Interviewer: The starting design is an antibody Fv, numbered sequentially along each chain: VH: QITLKESGPTLVKPTQTLTLTCTVSGFSLGPSEEHWIRQPPGKALEWLGVIYDPDYASYNAAFMSRLTITKDNSKNQVVLTMNNMDPVDTATYYCARLEVSDGGIDYWGQGTLVTVSS VL: DIQMTQSPSSLSASVGDRVTITCKASQDIYDYLAWYQQKPGKAPKLLIYDASSRFTGVPDRFSGSGYGTDFTFTISSLQPEDIATYFCQQGDDLPFTFGQGTKLEIK

Its target is a Dyella protein containing an antitoxin Xre/MbcA/ParS-like toxin-binding domain: MSNSLLLRILALAERIEPDREAIWEWFFRTPISPYGRTAYELGQDGEGDAVIAFLERAIEASNTSHLDVIPAQAGIL

Predicted starting complex, target first:
């Protein structure tokens, strides 16, 4: 996985989740549906575009929500 | 007030193992990017590796057979271990932090001289 | 590994001169290029990141430009305190790789 892909994934995730520790835990340990694989695993396998698309959809969903304050607690990450 | 400080300076003999400790302050060490970079006298900087999490590190392939980087969040320490040192490994060694939002390495330790000599 | 070819290796200029240093990458690194200043016995100091963004507190006489493989660093009016060695660094892929440096001296 390139460093620039990693930086792009983290920058997109920050738009949803302000807690850096939560972002890293998600990145390494939370499987992404429908792939059943983590962002780290997808990035290592050359499927980084799938992670980017997931985050872009999650950002769009967050922008249409009135939920208070904490995007990660809103269930997106 | 983020600071990083390398242990040393260090004198080692050829074939010995180098251990350098980077002590950090001004932030909680948690998941983040800490890098080791060295500079041989009069030469370009060489990137050695990065540690993101105690379980996840990446190494420069040129060094990965003899290089280990570890992270102890409870002690605010990042440790470089390099086996089988050779006189060509004589350099100033830096620990450094990359702040993701800045796109560059914006926090450097002062550096520590490592001399490998009989 | 991405090769960074920096030129010139040394440069002598007068106070007030415009100074230009170049870096060329062996492959597309987009804008993932940083410039550093290093004085003797000191750690590098970040000046420019993402090819053209000045780091906090860096005087506006320092600038960077470029995208892809060809990058330029400029000091618009050289000051006496700018005596140092300057490096480029690509941050697109690991391992990070650095230019050999340009040693800048005052005439």
């Amino acid at each position: 996985m390139s460093n620039s892909l990693l930086l792009r994934i983290l920058a997109l995730a920050e738009r949803i989740e302000p807690d850096r520790e939560a972002i890293w835990e998600w990145f390494f340990r939370t499987p992404i549906s429908p792939y059943g694989r983590t962002a780290y695993e997808l990035g290592q396998d050359g499927e980084g575009d799938a992670v980017i698309a997931f985050l872009e959809r999650a950002i769009e969903a967050s922008n249409t929500s009135h939920l208070d304050v904490i995007p990660a607690q809103a269930g997106i990450l | 007030q983020i600071t990083l400080k390398e242990s040393g300076p260090t004198l080692v003999k050829p074939t010995q193992t180098l251990t350098l400790t980077c002590t950090v302050s001004g932030f909680s060490l948690g998941p983040s990017e800490e890098h080791w970079i060295r500079q041989p006298p009069g030469k370009a900087l060489e990137w050695l590796g990065v540690i993101y999490d105690p379980d996840y590190a990446s190494y420069n392939a040129a060094f990965m057979s003899r290089l280990t980087i570890t992270k102890d969040n409870s002690k605010n320490q990042v440790v470089l271990t390099m086996n089988n040192m050779d006189p060509v490994d004589t350099a100033t060694y830096y620990c450094a932090r990359l702040e993701v939002s800045d796109g560059g390495i914006d926090y450097w330790g002062q550096g520590t001289l490592v001399t490998v000599s009989s | 590994d991405i090769q960074m070819t920096q030129s010139p290796s040394s440069l002598s200029a007068s106070v007030g001169d415009r100074v230009t240093i170049t870096c060329k990458a062996s492959q597309d690194i987009y804008d993932y290029l940083a410039w550093y200043q290093q004085k003797p016995g000191k750690a590098p100091k970040l000046l420019i990141y993402d090819a053209s963004s000045r780091f906090t507190g860096v005087p506006d006489r320092f600038s960077g430009s470029g995208y892809g493989t060809d990058f330029t660093f400029t000091i618009s009016s050289l000051q006496p305190e700018d005596i140092a060695t300057y490096f480029c660094q690509q941050g697109d892929d690991l391992p990070f790789t650095f230019g050999q440096g340009t040693k800048l001296e005052i005439k």

How does the Fv sit on it?

Designer: It has no reliable placement, so its contacts are unknown. Every structure and outcome here is computed, and none is measured. Each variant is compared with the parent, the best design so far.

Interviewer: Take VH G30->R in CDR-H1 with VL Y32->F in CDR-L1. Is this variant worse at binding than the parent?

Designer: Yes, it is predicted to be worse, and the parent stays. VH gains a bulky, positive side chain and VL loses a hydroxyl, but with the placement still uncertain, no contact explains the result.

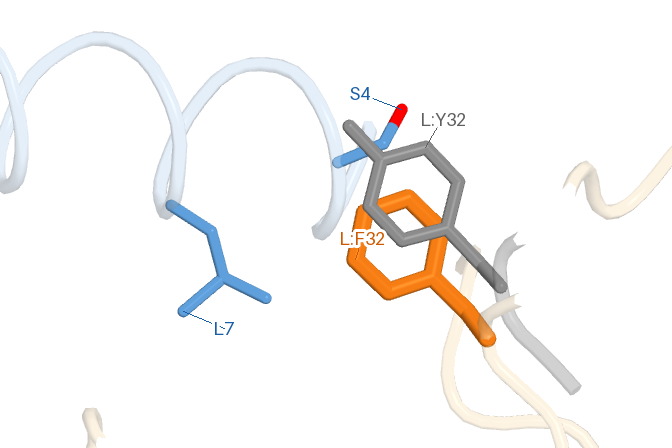
VL Y32->F near target S4 and L7, with the old side chain gray, the new one orange and target residues blue. Only one of the repeated predictions is pictured each time, with dashes for its possible hydrogen bonds; only those that persist from model to model count as bonds in the text.

Interviewer: Does VH Y56->V, in CDR-H2, weaken binding?

Designer: Yes, the prediction is that it does, so it is dropped. Valine offers less surface than tyrosine's ring, though neither design is placed well enough to show whether that matters.

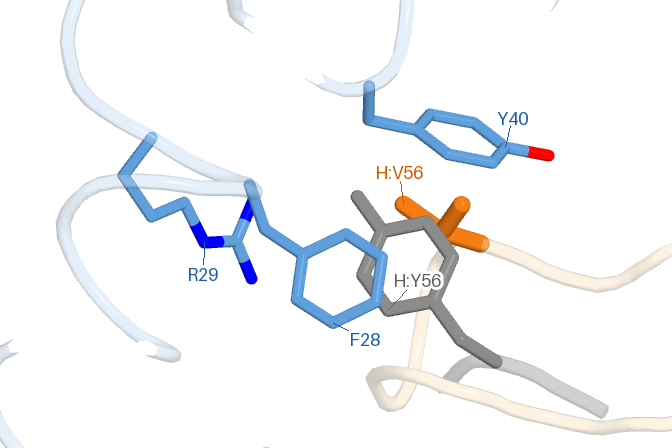
VH Y56->V with target F28, R29 and Y40.

Interviewer: Does VH P31->M in CDR-H1, together with VL F96->R in CDR-L3, strengthen binding?

Designer: No, modelled binding gets weaker, and neither is kept. A rigid residue becomes flexible and an aromatic one becomes charged, but the pose remains unresolved, as does the cause.

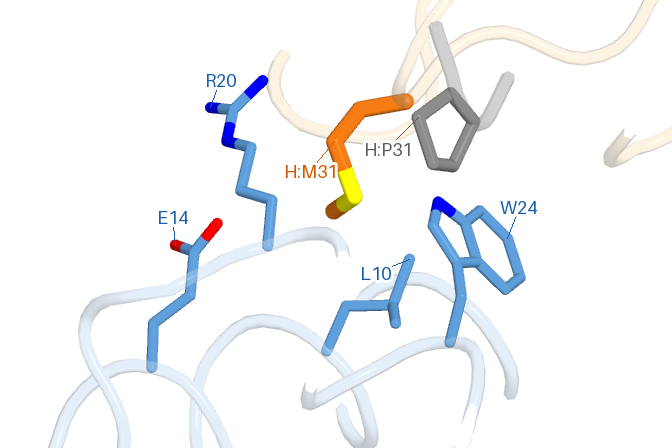
VH P31->M with target L10, E14, R20 and W24, the parent laid onto the variant's pose.

Interviewer: How would VH S32->M in CDR-H1 and VH L98->K in CDR-H3 change the interaction?

Designer: They would be expected to weaken it, so the parent stands. Both side chains get longer and one gains a charge. Without a dependable pose, I can't blame either.

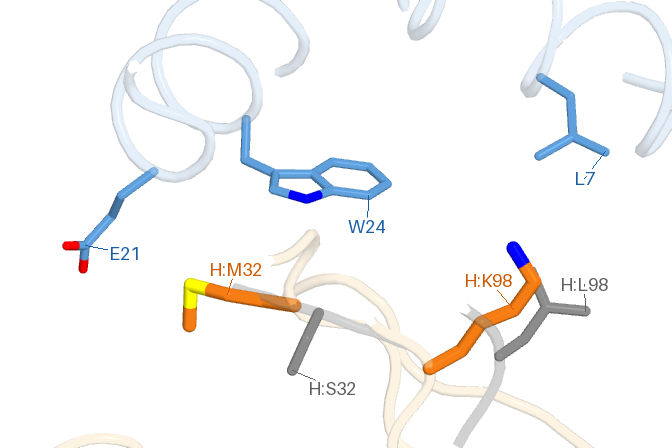
VH S32->M and L98->K with target L7, E21 and W24.

Interviewer: With VH Y52->F in CDR-H2 and VH V100->D in CDR-H3, does the variant retain, exceed or fall short of the parent's binding?

Designer: It falls short in the prediction and is set aside. One mutation removes a hydroxyl and the other replaces a nonpolar group with an acid, but there are no trustworthy contacts to interpret.

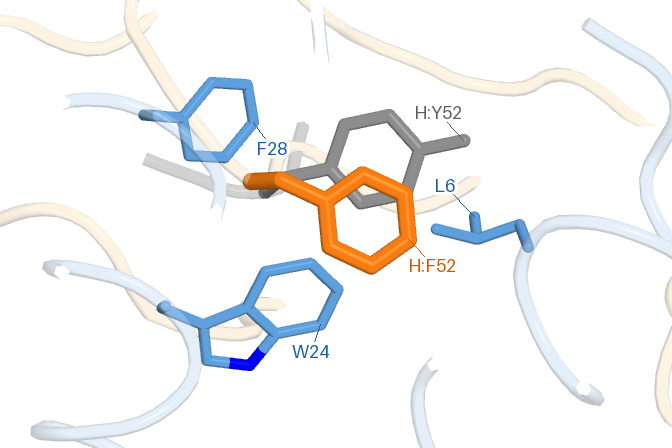
VH Y52->F with target L6, W24 and F28.

Interviewer: What is the expected outcome of VH E33->M, in CDR-H1, relative to the parent?

Designer: Likely improved, by a large margin, and this variant becomes the parent. The Fv now takes a definite position, with VH M33 against target L10 and W24, both on helices. Burying glutamate's charge beside those hydrophobic residues would be costly, whereas methionine is nonpolar and can bend to fit. That probably explains the gain.

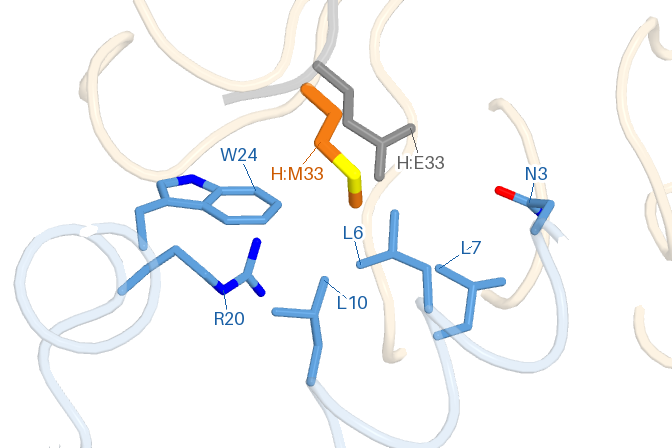
VH E33->M with target N3, L6, L7, L10, R20 and W24.

Interviewer: In this parent, VH Y56 lies against target F28 and Y40. Is the VH Y56->M variant worse at binding?

Designer: Yes, it is predicted to be far worse, so tyrosine stays. The placement becomes uncertain again. Since valine also fares poorly here, I infer that these target aromatics favor a broad, flat ring over a merely hydrophobic side chain.

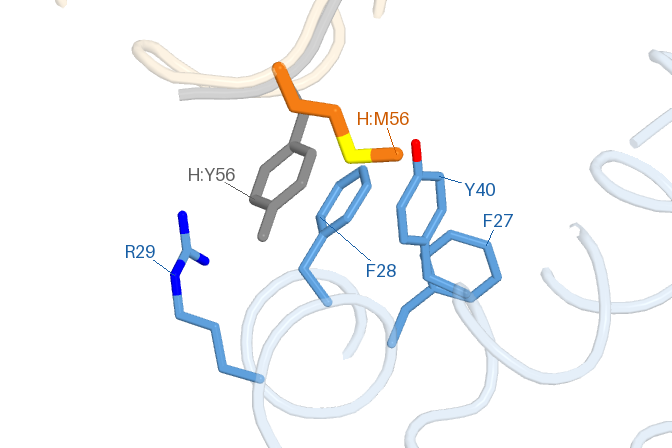
VH Y56->M with target F27, F28, R29 and Y40, the variant laid onto the parent's pose.

Interviewer: VH P31 touches target R20 and E21, and its backbone hydrogen-bonds to R20. VL F96 rests on target N3. Does VH P31->F with VL F96->S weaken binding?

Designer: Yes, computed binding drops sharply, and both are discarded. VH F31 touches target R20 without the hydrogen bond, and VL S96 finds no lasting partner. The Fv shifts: VH M33 reaches target L6, and VH Y52 trades target W24 for Y40. VL G91 and D92 lose their backbone hydrogen bonds to target N3. Losing that anchoring may be the main cost, though either mutation could cause the shift.

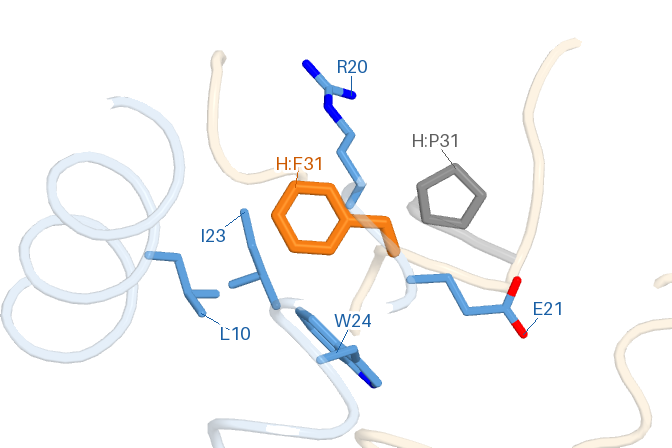
VH P31->F with target L10, R20, E21, I23 and W24.

Interviewer: VH E99, in CDR-H3, forms a salt bridge with target R20 while lying near the like-charged E14. VL D92, in CDR-L3, makes backbone hydrogen bonds with target N3 and S4, and its side chain bonds to S4. Does VH E99->R with VL D92->S strengthen binding?

Designer: No, predicted binding gets much weaker, and the parent is unchanged. The variant has no settled pose. Arginine might suit target E14, but it would face repulsion from R20, and serine may not reproduce aspartate's bond to S4. The two effects can't be separated.

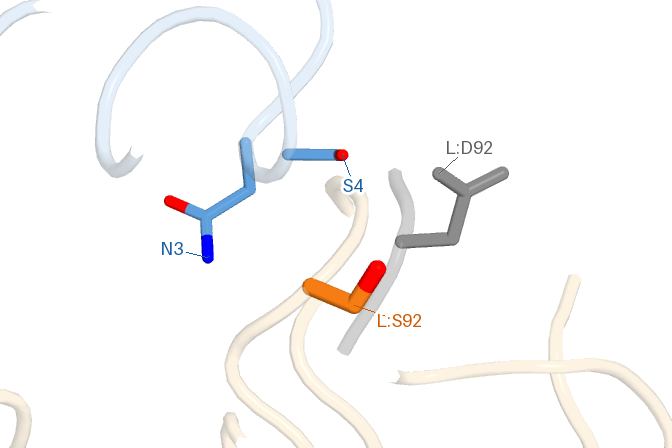
VL D92->S with target N3 and S4.

Interviewer: VH D55, in CDR-H2, makes a salt bridge with target R29. How would VH D55->I change the interaction?

Designer: It would weaken it, according to the prediction, so aspartate stays. Isoleucine only grazes target R29 and cannot pair with its positive charge, which suggests that the salt bridge is useful.

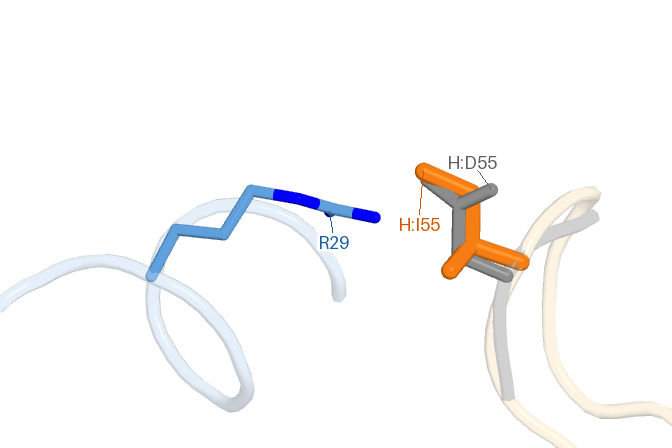
VH D55->I with target R29.

Interviewer: VH M33 sits against target L10 and W24. Does VH M33->Q retain, exceed or fall short of the parent's binding?

Designer: It is predicted to fall far short, and methionine is kept. Glutamine just brushes target L6 and W24. It is close to methionine in size and, unlike glutamate, uncharged, so removing the charge seems insufficient. This patch appears to need a nonpolar side chain.

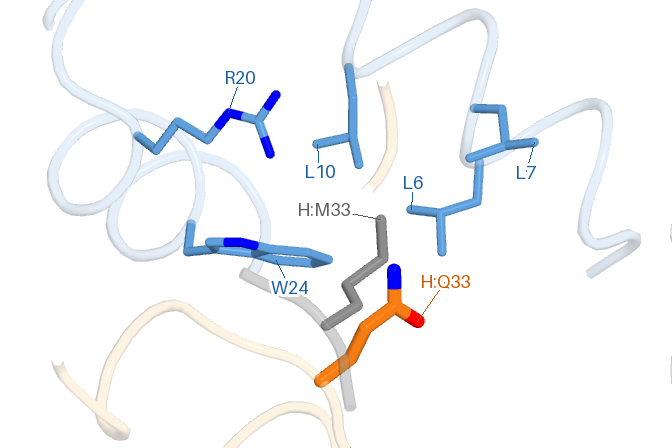
VH M33->Q with target L6, L7, L10, R20 and W24.

Interviewer: VH D55 pairs with target R29, and VL D92 bonds to target N3 and S4. What is the expected outcome of VH D55->T with VL D92->S?

Designer: Likely impaired, and severely, so neither carries forward. The Fv can no longer be placed reliably. Threonine cannot form the salt bridge, which may account for part of the loss. VL D92->S appears in another much poorer variant too, making it suspect, but neither comparison isolates it.

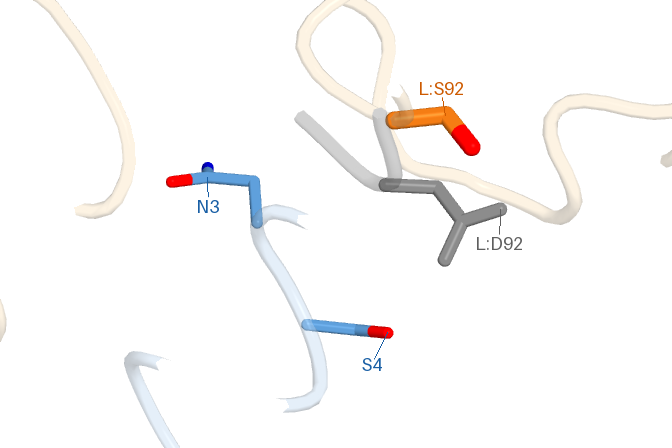
VL D92->S beside target N3 and S4.

Interviewer: Consider VH D55->E, at that salt bridge to target R29, with VH V100->P, where valine touches target L7, L10 and A11. Is this variant worse at binding?

Designer: No, it is predicted to be better, and it becomes the parent. VH E55 keeps the salt bridge, while VH P100 meets target L7, L10 and R20. Glutamate preserves the charge that isoleucine and threonine lack, with a longer reach. Proline remains nonpolar and may stiffen CDR-H3 in a helpful shape. Either or both could be responsible.

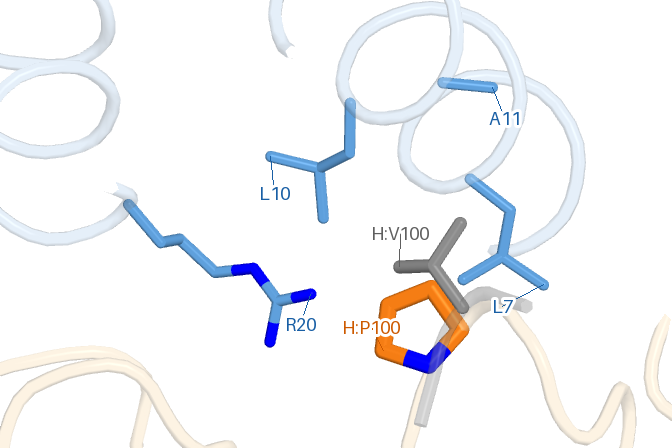
VH V100->P with target L7, L10, A11 and R20.

Interviewer: VH S32 has no consistent target contact, and VL D93, in CDR-L3, touches target S2 in a loop. Does VH S32->G with VL D93->L weaken binding?

Designer: No, it strengthens modelled binding, and both mutations join the parent. VH G32 lightly touches target W24, and VL L93 still lies against target S2. Elsewhere, VH P31 and P100 lose their packing against target R20, and VH R97 comes near that like charge. These contacts don't readily explain the gain. Glycine might let CDR-H1 settle beside the tryptophan, or leucine might be easier to bury than aspartate, but both ideas are conjecture.

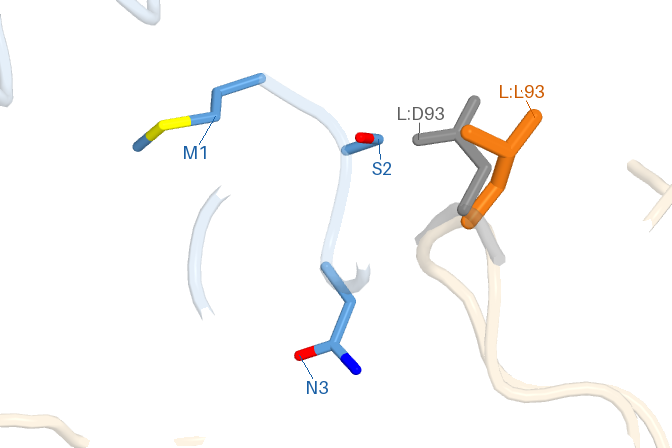
VL D93->L with target M1, S2 and N3.

Interviewer: VL Y32 rests against target S4, and VL F96 against target N3. Does VL Y32->D with VL F96->L strengthen binding?

Designer: No, computed binding gets weaker, so both rings stay. Each replacement only skims its target partner, although VH M33 gains contact with target L7. The aromatic side chains probably cover the start of this helix better than smaller ones, but their separate contributions are unknown.

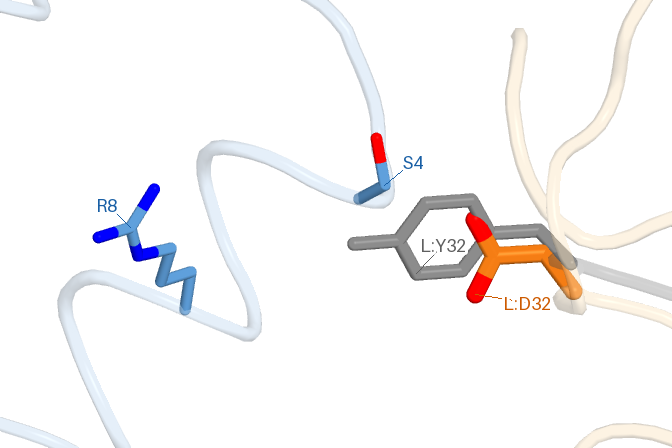
VL Y32->D with target S4 and R8.

Interviewer: In CDR-H2, VH D53 touches target F28 and forms a salt bridge with R29, while VH Y56 meets target F28 and Y40. How would VH D53->T with VH Y56->I change the interaction?

Designer: They are predicted to weaken it greatly, and the parent stands. VH T53 lies against target W24 with no salt bridge, and VH I56 keeps target F28 but loses Y40. VH M33 exchanges target L6 for L10, while VH P31 gains target R20 and VH L98 gains target L7. That added packing apparently doesn't make up for the missing charge pair and ring. The result fits the other replacements of VH Y56, though both mutations may contribute.

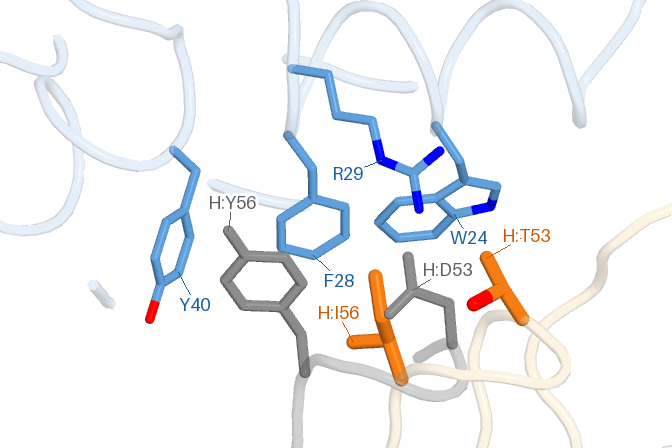
VH Y56->I and D53->T with target W24, F28, R29 and Y40.

Interviewer: Which design comes out best overall?

Designer: The one carrying VH S32->G, E33->M, D55->E and V100->P, plus VL D93->L. It is predicted to bind far better than the start, with a confidently modelled interface. Its sequence is: VH: QITLKESGPTLVKPTQTLTLTCTVSGFSLGPGMEHWIRQPPGKALEWLGVIYDPEYASYNAAFMSRLTITKDNSKNQVVLTMNNMDPVDTATYYCARLEPSDGGIDYWGQGTLVTVSS VL: DIQMTQSPSSLSASVGDRVTITCKASQDIYDYLAWYQQKPGKAPKLLIYDASSRFTGVPDRFSGSGYGTDFTFTISSLQPEDIATYFCQQGDLLPFTFGQGTKLEIK

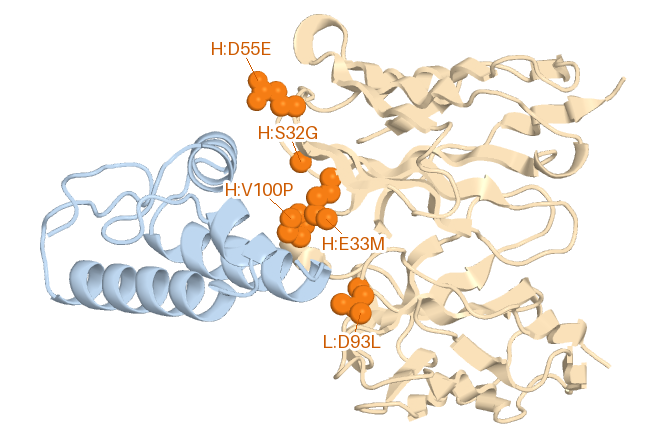
The whole final complex, with the target pale blue, the binder pale orange and side chains that differ from the start as orange spheres.

Interviewer: What does this target want from a binder?

Designer: The predictions favor nonpolar side chains on its hydrophobic helical surface. The clearest cases are methionine at VH 33, which ends up against target L6 and W24, and tyrosine at VH 56, against target F28 and Y40. VH Y52 adds a ring over target L6, W24 and F28, VH P100 covers target L7 and L10, and VH P31 meets target E21 and W24.

Around that patch, they favor acids facing the arginines: VH D53 and E55 for target R29, and VH E99 for target R20. Only position 55 has a single mutation to support this. Near the target's N terminus, they favor backbone hydrogen bonds from VL G91 and D92, with VL F96 and L94 against target N3, VL Y32 against S4 and VL L93 against S2.

They argue against a polar or charged residue at VH 33, losing the ring at VH 56 and removing the charge at VH 55. More tentatively, because those mutations come in pairs, they disfavor replacing VH P31, D53 or E99, or VL Y32, D92 or F96.